The target was bacterial acyl carrier protein.

Target sequence: MTVTANETFAADAVAAHLKQFIVDALFIDMEPAEITDDMLLGTDVGVDSLGFAELLAHLEDEYGISVTDGEFVPDNFATVGRIVALVGRKLAG

Starting minibinder sequence: SEEEELRELLERYREASEHVMGKYPEGSRVYRFFERMYEILDEALEREEVDIEELIEELEELKEEYPDVVEKNWPAKIHFDVVEELKR

Folding the sequences together gives this model.
Amino acid sequence: MTVTANETFAADAVAAHLKQFIVDALFIDMEPAEITDDMLLGTDVGVDSLGFAELLAHLEDEYGISVTDGEFVPDNFATVGRIVALVGRKLAG
Amino acid sequence: SEEEELRELLERYREASEHVMGKYPEGSRVYRFFERMYEILDEALEREEVDIEELIEELEELKEEYPDVVEKNWPAKIHFDVVEELKR
């Protein structure tokens, strides 16, 4: 068995990767470092409806998790910090 | 070009619709909503040029058939915000 990042969940690495994805793939006019973990992705960052759907697909592909309909809700997707927490919970389960 | 940018946007929206659709039971109203959205976008993209007015009309009709879904299902609600973008 090889040691992977998933054996020691690296929340800061997930957050950094997510911020890069948001800027690059969702075309947000910010530097990734300008996105803090507690900024509202909808209103503060400007992620639109398509962006949230693409975030969902990205998280599932990148981390091999399955986000349920009950989990794809604003409480879990409002901020980078909340998304990182969701990813951590899904990887632990 | 503007047409290429529109087509790329609709292609992403079509793929997102199919992905989100898979989160729900087959035969549920939410599944049907996203399935119909996928079909509408797919047909629009088969044309040489997208007919924006016809696309908006079809999407508005879809909303009229599934008002419960658009009102209460967060993914469907956020997908429909883009319809307002098309009207600009």
């Amino acid at each position: 068995m090889t040691v992977t990042a998933n054996e020691t969940f690296a929340a800061d690495a997930v957050a950094a990767h997510l911020k890069q994805f948001i800027v690059d793939a969702l075309f947000i006019d910010m530097e990734p470092a300008e996105i803090t973990d507690d900024m509202l992705l909808g209103t503060d960052v400007g992620v639109d409806s398509l962006g949230f759907a693409e975030l969902l697909a990205h998280l599932e592909d990148e981390y091999g998790i399955s986000v349920t309909d009950g989990e794809f809700v604003p409480d879990n997707f409002a901020t980078v910090g909340r998304i990182v927490a969701l990813v951590g919970r899904k990887l632990a389960g | 070009s503007e047409e290429e940018e529109l087509r790329e946007l609709l292609e992403r929206y079509r793929e997102a619709s199919e992905h989100v659709m898979g989160k729900y039971p087959e035969g549920s109203r939410v599944y049907r909503f996203f399935e119909r959205m996928y079909e509408i976008l797919d047909e629009a993209l088969e044309r040489e040029e997208v007919d924006i007015e016809e696309l908006i009309e079809e999407l508005e009709e879809l909303k009229e058939e599934y008002p419960d879904v658009v009102e209460k299902n967060w993914p469907a609600k956020i997908h429909f915000d883009v319809v307002e973008e098309l009207k600009r």

Structures and outcomes alike were computed rather than measured, with binding judged from the interface of each predicted complex.

Trial 1 made the edits K63R, W74P and D81E in the binder, and predicted affinity fell. W74, on helix 5, had rested against the target's F52, F72, V73 and P74, whereas D81 only grazed target S49 and K63, on helix 3, had no steady partner. The variant could not be placed reliably on the target. Loss of the large indole ring was the obvious suspect, although three simultaneous edits could not establish that. The starting sequence remained the working design.

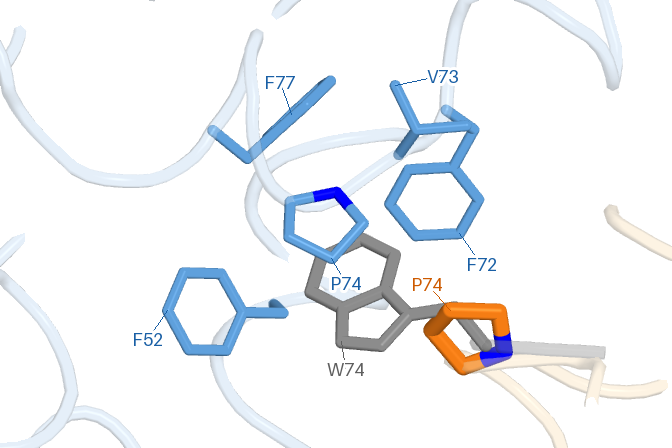
W74P laid onto the earlier pose beside target F52, F72, V73, P74 and F77, with the old side chain gray, the new one orange and target residues blue. Throughout, dashed lines are the polar contacts of just the one model drawn; the text counts only contacts that most of the models share.

Trial 2 paired W74P with E85R, and the combination was predicted to be damaging. Binder E85, further along helix 5, had made no consistent contact, so the only established interactions directly removed were again those of the tryptophan. No convincing complex emerged, which left the arginine's own effect unknown.

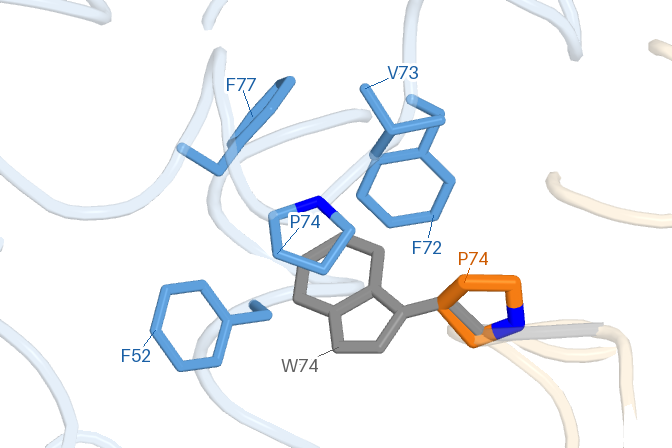
W74P from this pair, overlaid on the earlier pose with target F52, F72, V73, P74 and F77.

In trial 3, W74P alone lowered predicted affinity. This edit was thus enough to leave the binding mode uncertain. Proline's small ring cannot cover a hydrophobic patch as tryptophan does, and it lacks the backbone NH used in helical hydrogen bonds, so either lost packing or a disturbed helix could have been responsible.

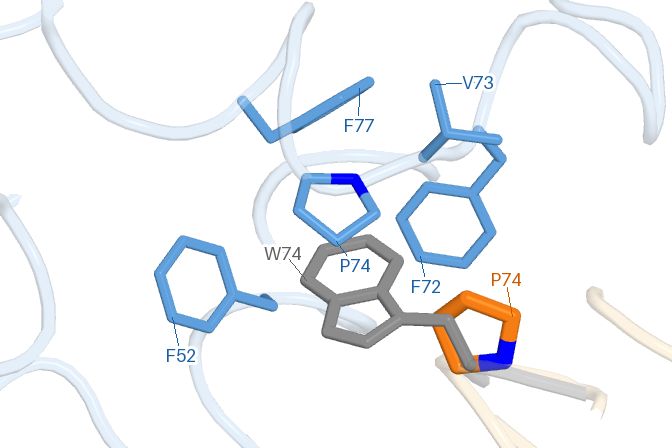
W74P alone, superimposed on the earlier pose near target F52, F72, V73, P74 and F77.

Trial 4 introduced A16K on helix 1, which was predicted to be damaging. The alanine had lightly brushed target L50 and A53, and with lysine there was no dependable placement. A long, charged side chain probably fitted poorly where a methyl group had faced nonpolar surface. A residue can make little contact and still matter by being small.

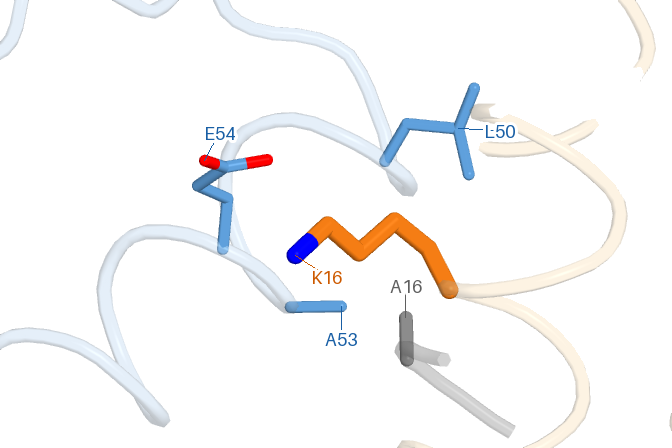
A16K with target L50, A53 and E54.

With R12H and I78L in trial 5, predicted affinity fell. Binder R12, on helix 1, had lain against target F27 and L50 while forming a salt bridge with E54. Binder I78, on helix 5, had contacted target S49 and F52 and made a backbone hydrogen bond to S49. Histidine is shorter than arginine and mostly neutral, and leucine branches at a different carbon from isoleucine, so either edit might explain why the complex became poorly defined.

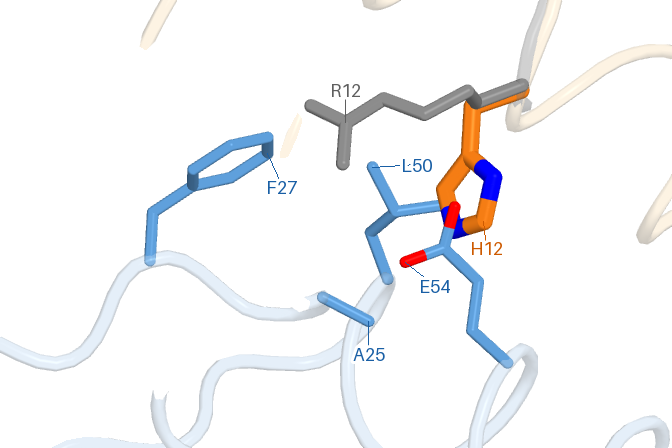
R12H laid onto the earlier pose beside target A25, F27, L50 and E54.

Trial 6 combined R12K, Y24H and D81A, a set predicted to be damaging. Lysine kept the charge at position 12 but gave up the broad guanidinium group that had paired with target E54. Histidine shortened the loop residue that had leaned on target D69, and alanine trimmed the side chain near target S49. The variant had no trustworthy orientation, and the three effects could not be separated.

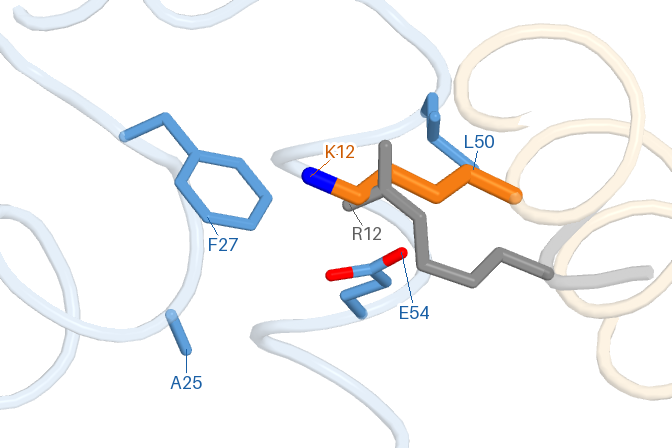
R12K with target A25, F27, L50 and E54.

Trial 7 brought in Y24R, P75Y and H79Y, and predicted affinity dropped. In the working design, Y24 met target D69, P75 sat against target F72, and H79 just reached target S49 and A53. Two tyrosines on this face of helix 5 may have been too bulky, but the modelled arrangement was too uncertain to show that, or to show whether the arginine reached D69.

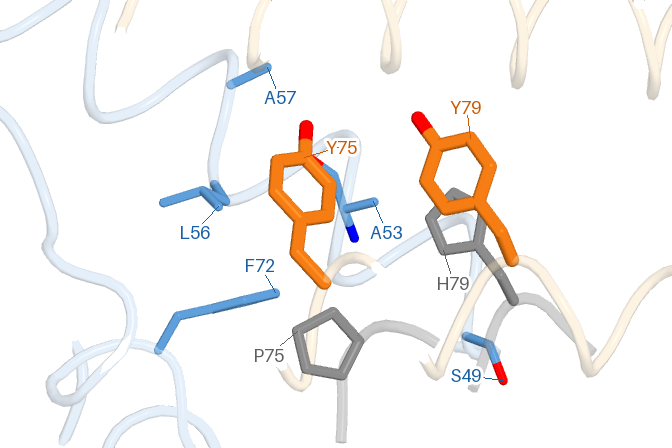
P75Y and H79Y with target S49, A53, L56, A57 and F72.

The edits of trial 8, Y24W and I78P, were predicted to be damaging. A proline within helix 5 could have distorted the stretch where I78 met target S49 and F52, while tryptophan put a larger, less polar ring near target D69. With no reliable complex, neither explanation could be confirmed, and the working design was still the starting sequence.

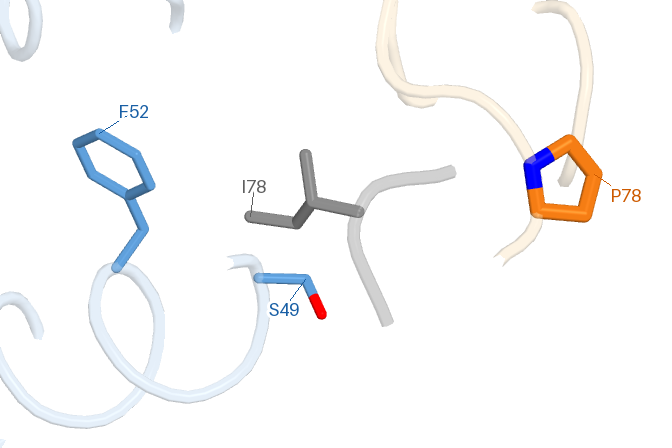
I78P overlaid on the earlier pose next to target S49 and F52.

Trial 9 made P75G, D81E and E85R, all on helix 5, and predicted affinity rose sharply. Glutamate, one methylene longer than aspartate, now lay against target D48 and S49 and hydrogen-bonded to the backbone of S49 and L50. That put its negative charge close to D48, but the new R85 formed a salt bridge with the same aspartate, plausibly offsetting the repulsion. G75 kept only a glancing contact with target F72, and binder I78 lost its backbone hydrogen bond to S49.

No single edit could be credited, and all three entered the working design. D81E and E85R had each appeared before alongside W74P, which had probably masked any benefit.

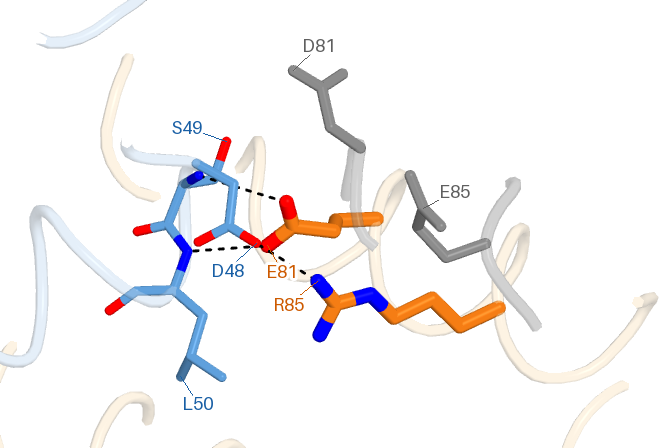
D81E and E85R with target D48, S49 and L50.

Trial 10 applied W74P to the new working design, and predicted affinity fell steeply. The tryptophan had by now been contacting target F77 as well as F52, F72, V73 and P74, and without it the binder had no well-defined position. The added polar contacts apparently could not replace this hydrophobic anchor.

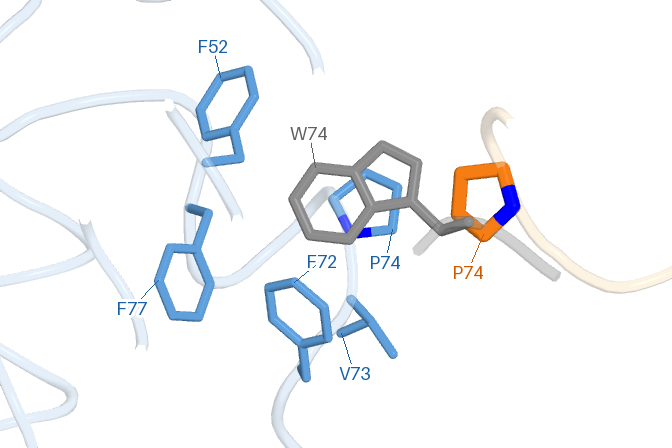
W74P laid onto the working design's pose among target F52, F72, V73, P74 and F77.

In trial 11, R12V, I78F and E81K were together predicted to be severely damaging. Valine could not reproduce the salt bridge from R12 to target E54, and phenylalanine added bulk beside target S49. Lysine replaced a hydrogen-bond acceptor with a donor where E81 had engaged the target backbone at S49 and L50. Any of these could have contributed to the loss of a credible complex.

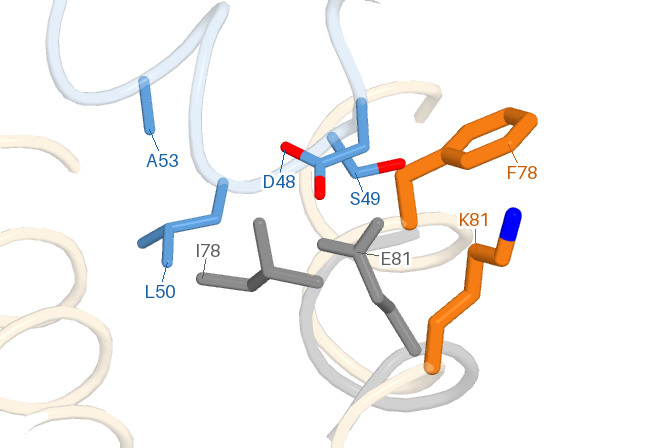
I78F and E81K superimposed on the earlier pose with target D48, S49, L50 and A53.

Trial 12 tested E81A by itself, and predicted affinity fell a long way. Alanine removed the like-charge pairing with target D48, but also the carboxylate that had bonded to the backbone of S49 and L50, and the binder's placement became doubtful. Backbone NH groups are good partners for a carboxylate, and those bonds, with the accompanying packing, seemed to be worth much more than the repulsion cost.

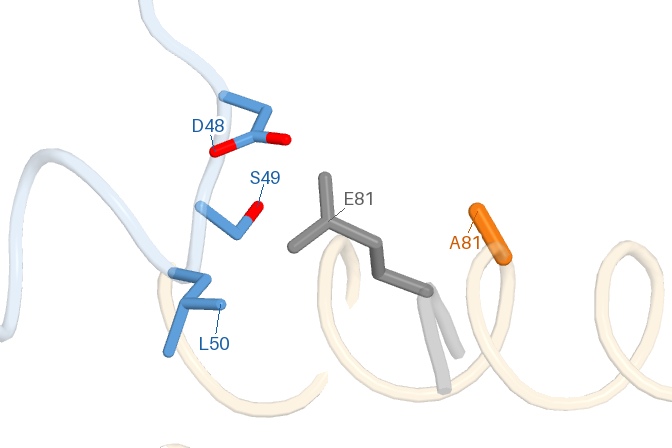
E81A overlaid on the earlier pose beside target D48, S49 and L50.

Trial 13 made V20L on helix 1, an edit predicted to be advantageous. The leucine's own contacts did not explain this, since valine had rested on target F72 and leucine only skimmed L56. Elsewhere, binder Y24 and N73 gained hydrogen bonds to target D69, binder I78 picked up target A53, and binder E81 no longer sat close to the charge of target D48. Binder H19 and K23 both lost contact with L56. The larger side chain may have nudged the whole binder into a better seating, and it was carried forward.

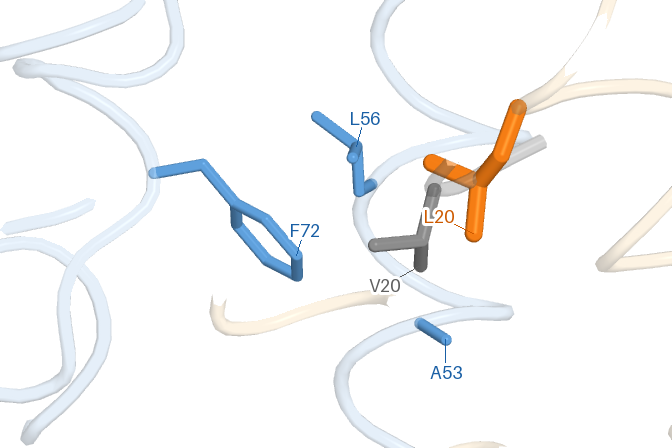
V20L with target A53, L56 and F72.

When trial 14 combined I78A, E81L and R85S, predicted affinity fell heavily. In the working design, I78 touched target S49, A53 and F72, E81 hydrogen-bonded to S49, and R85 paired with D48. Alanine offered less surface, leucine no side-chain hydrogen bond and serine no positive charge. The lack of a clear binding mode was consistent with stripping this stretch of helix 5, though each edit's share was unknown.

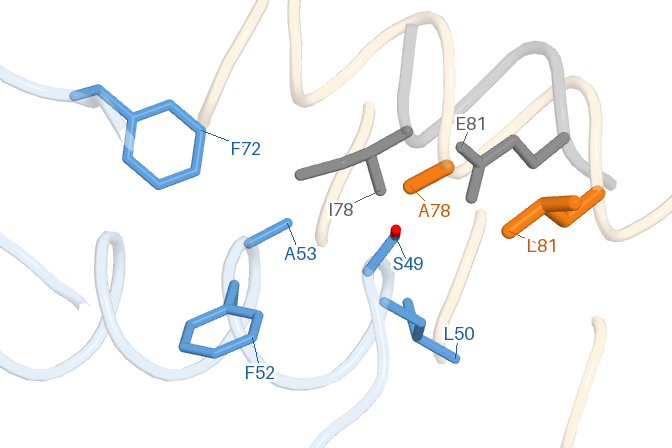
I78A and E81L with target S49, L50, F52, A53 and F72.

Trial 15 introduced S17A in helix 1 and E48G in a binder loop, and predicted affinity rose. Neither position made steady contact with the target before or after, so the contacts offered no explanation. Alanine favors helices and glycine permits tight turns, which made an effect on the binder's own fold conceivable. Both edits joined the working design.

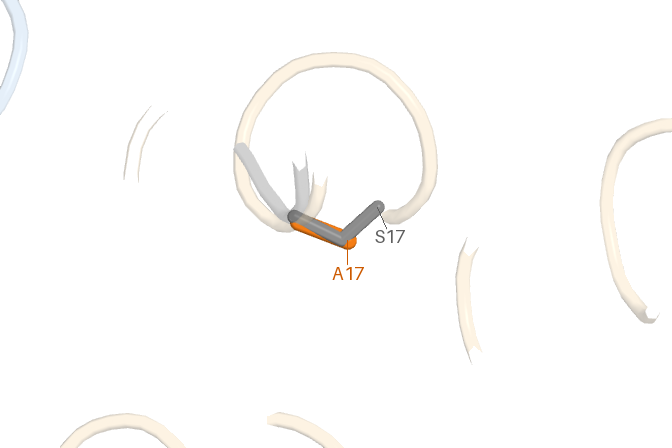
S17A, with no target residue near enough to be drawn.

In trial 16, R12H on its own was predicted to be damaging. Arginine had stretched across target F27, L50 and E54 and formed a salt bridge with the glutamate, whereas histidine made only a hydrogen bond to E54. The site appeared to reward both length and positive charge, and R12 was retained.

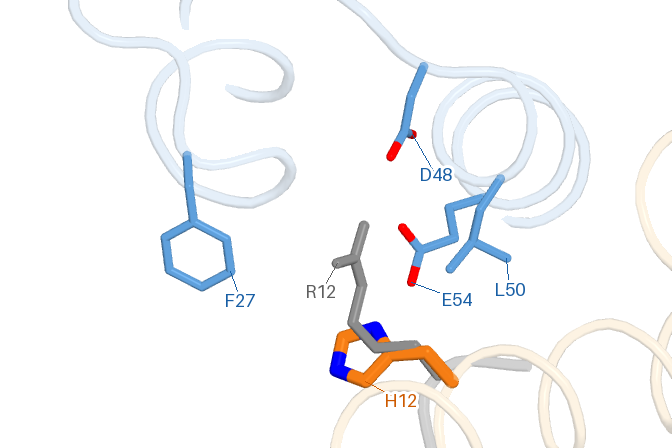
R12H with target F27, D48, L50 and E54.

The best design overall came from trial 15. It carried S17A, V20L, E48G, P75G, D81E and E85R, with a confidently modelled interface and a predicted affinity far above that of the start.

Final sequence: SEEEELRELLERYREAAEHLMGKYPEGSRVYRFFERMYEILDEALERGEVDIEELIEELEELKEEYPDVVEKNWGAKIHFEVVERLKR

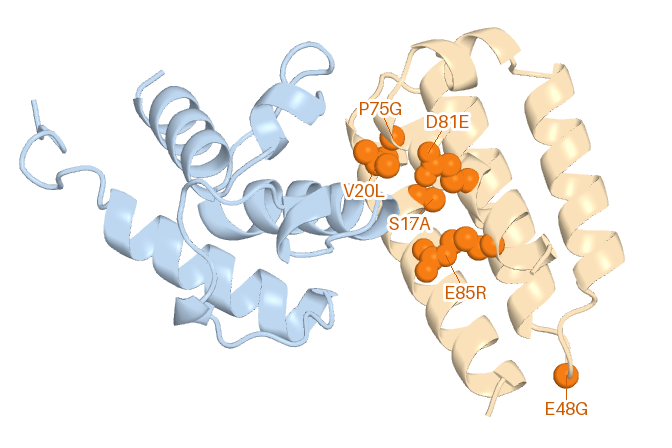
The whole final complex, with the target pale blue, the binder pale orange and side chains that differ from the start as orange spheres.

Against this target, the predictions favored a hydrophobic anchor supported by well-placed polar groups. On binder helix 5, that meant tryptophan at 74 over target F52, F72, V73, P74 and F77, and isoleucine at 78 against S49, A53 and F72. It also meant a glutamate at 81 to hydrogen-bond with target S49 and an arginine at 85 to pair with D48. On helix 1, they favored a long, positive arginine at 12 spanning target F27, L50 and E54, a small residue at 16, and leucine over valine at 20. Binder Y13 against target L50, H19 and K23 bonding to target E60, and Y24 bonding to target D69 completed the modelled interface, although none of these was edited alone.

Single edits argued against proline at 74, lysine at 16, alanine at 81 and histidine at 12. Replacing I78 or placing tyrosines at 75 and 79 also looked unfavorable in the predictions, but only in combination with other edits.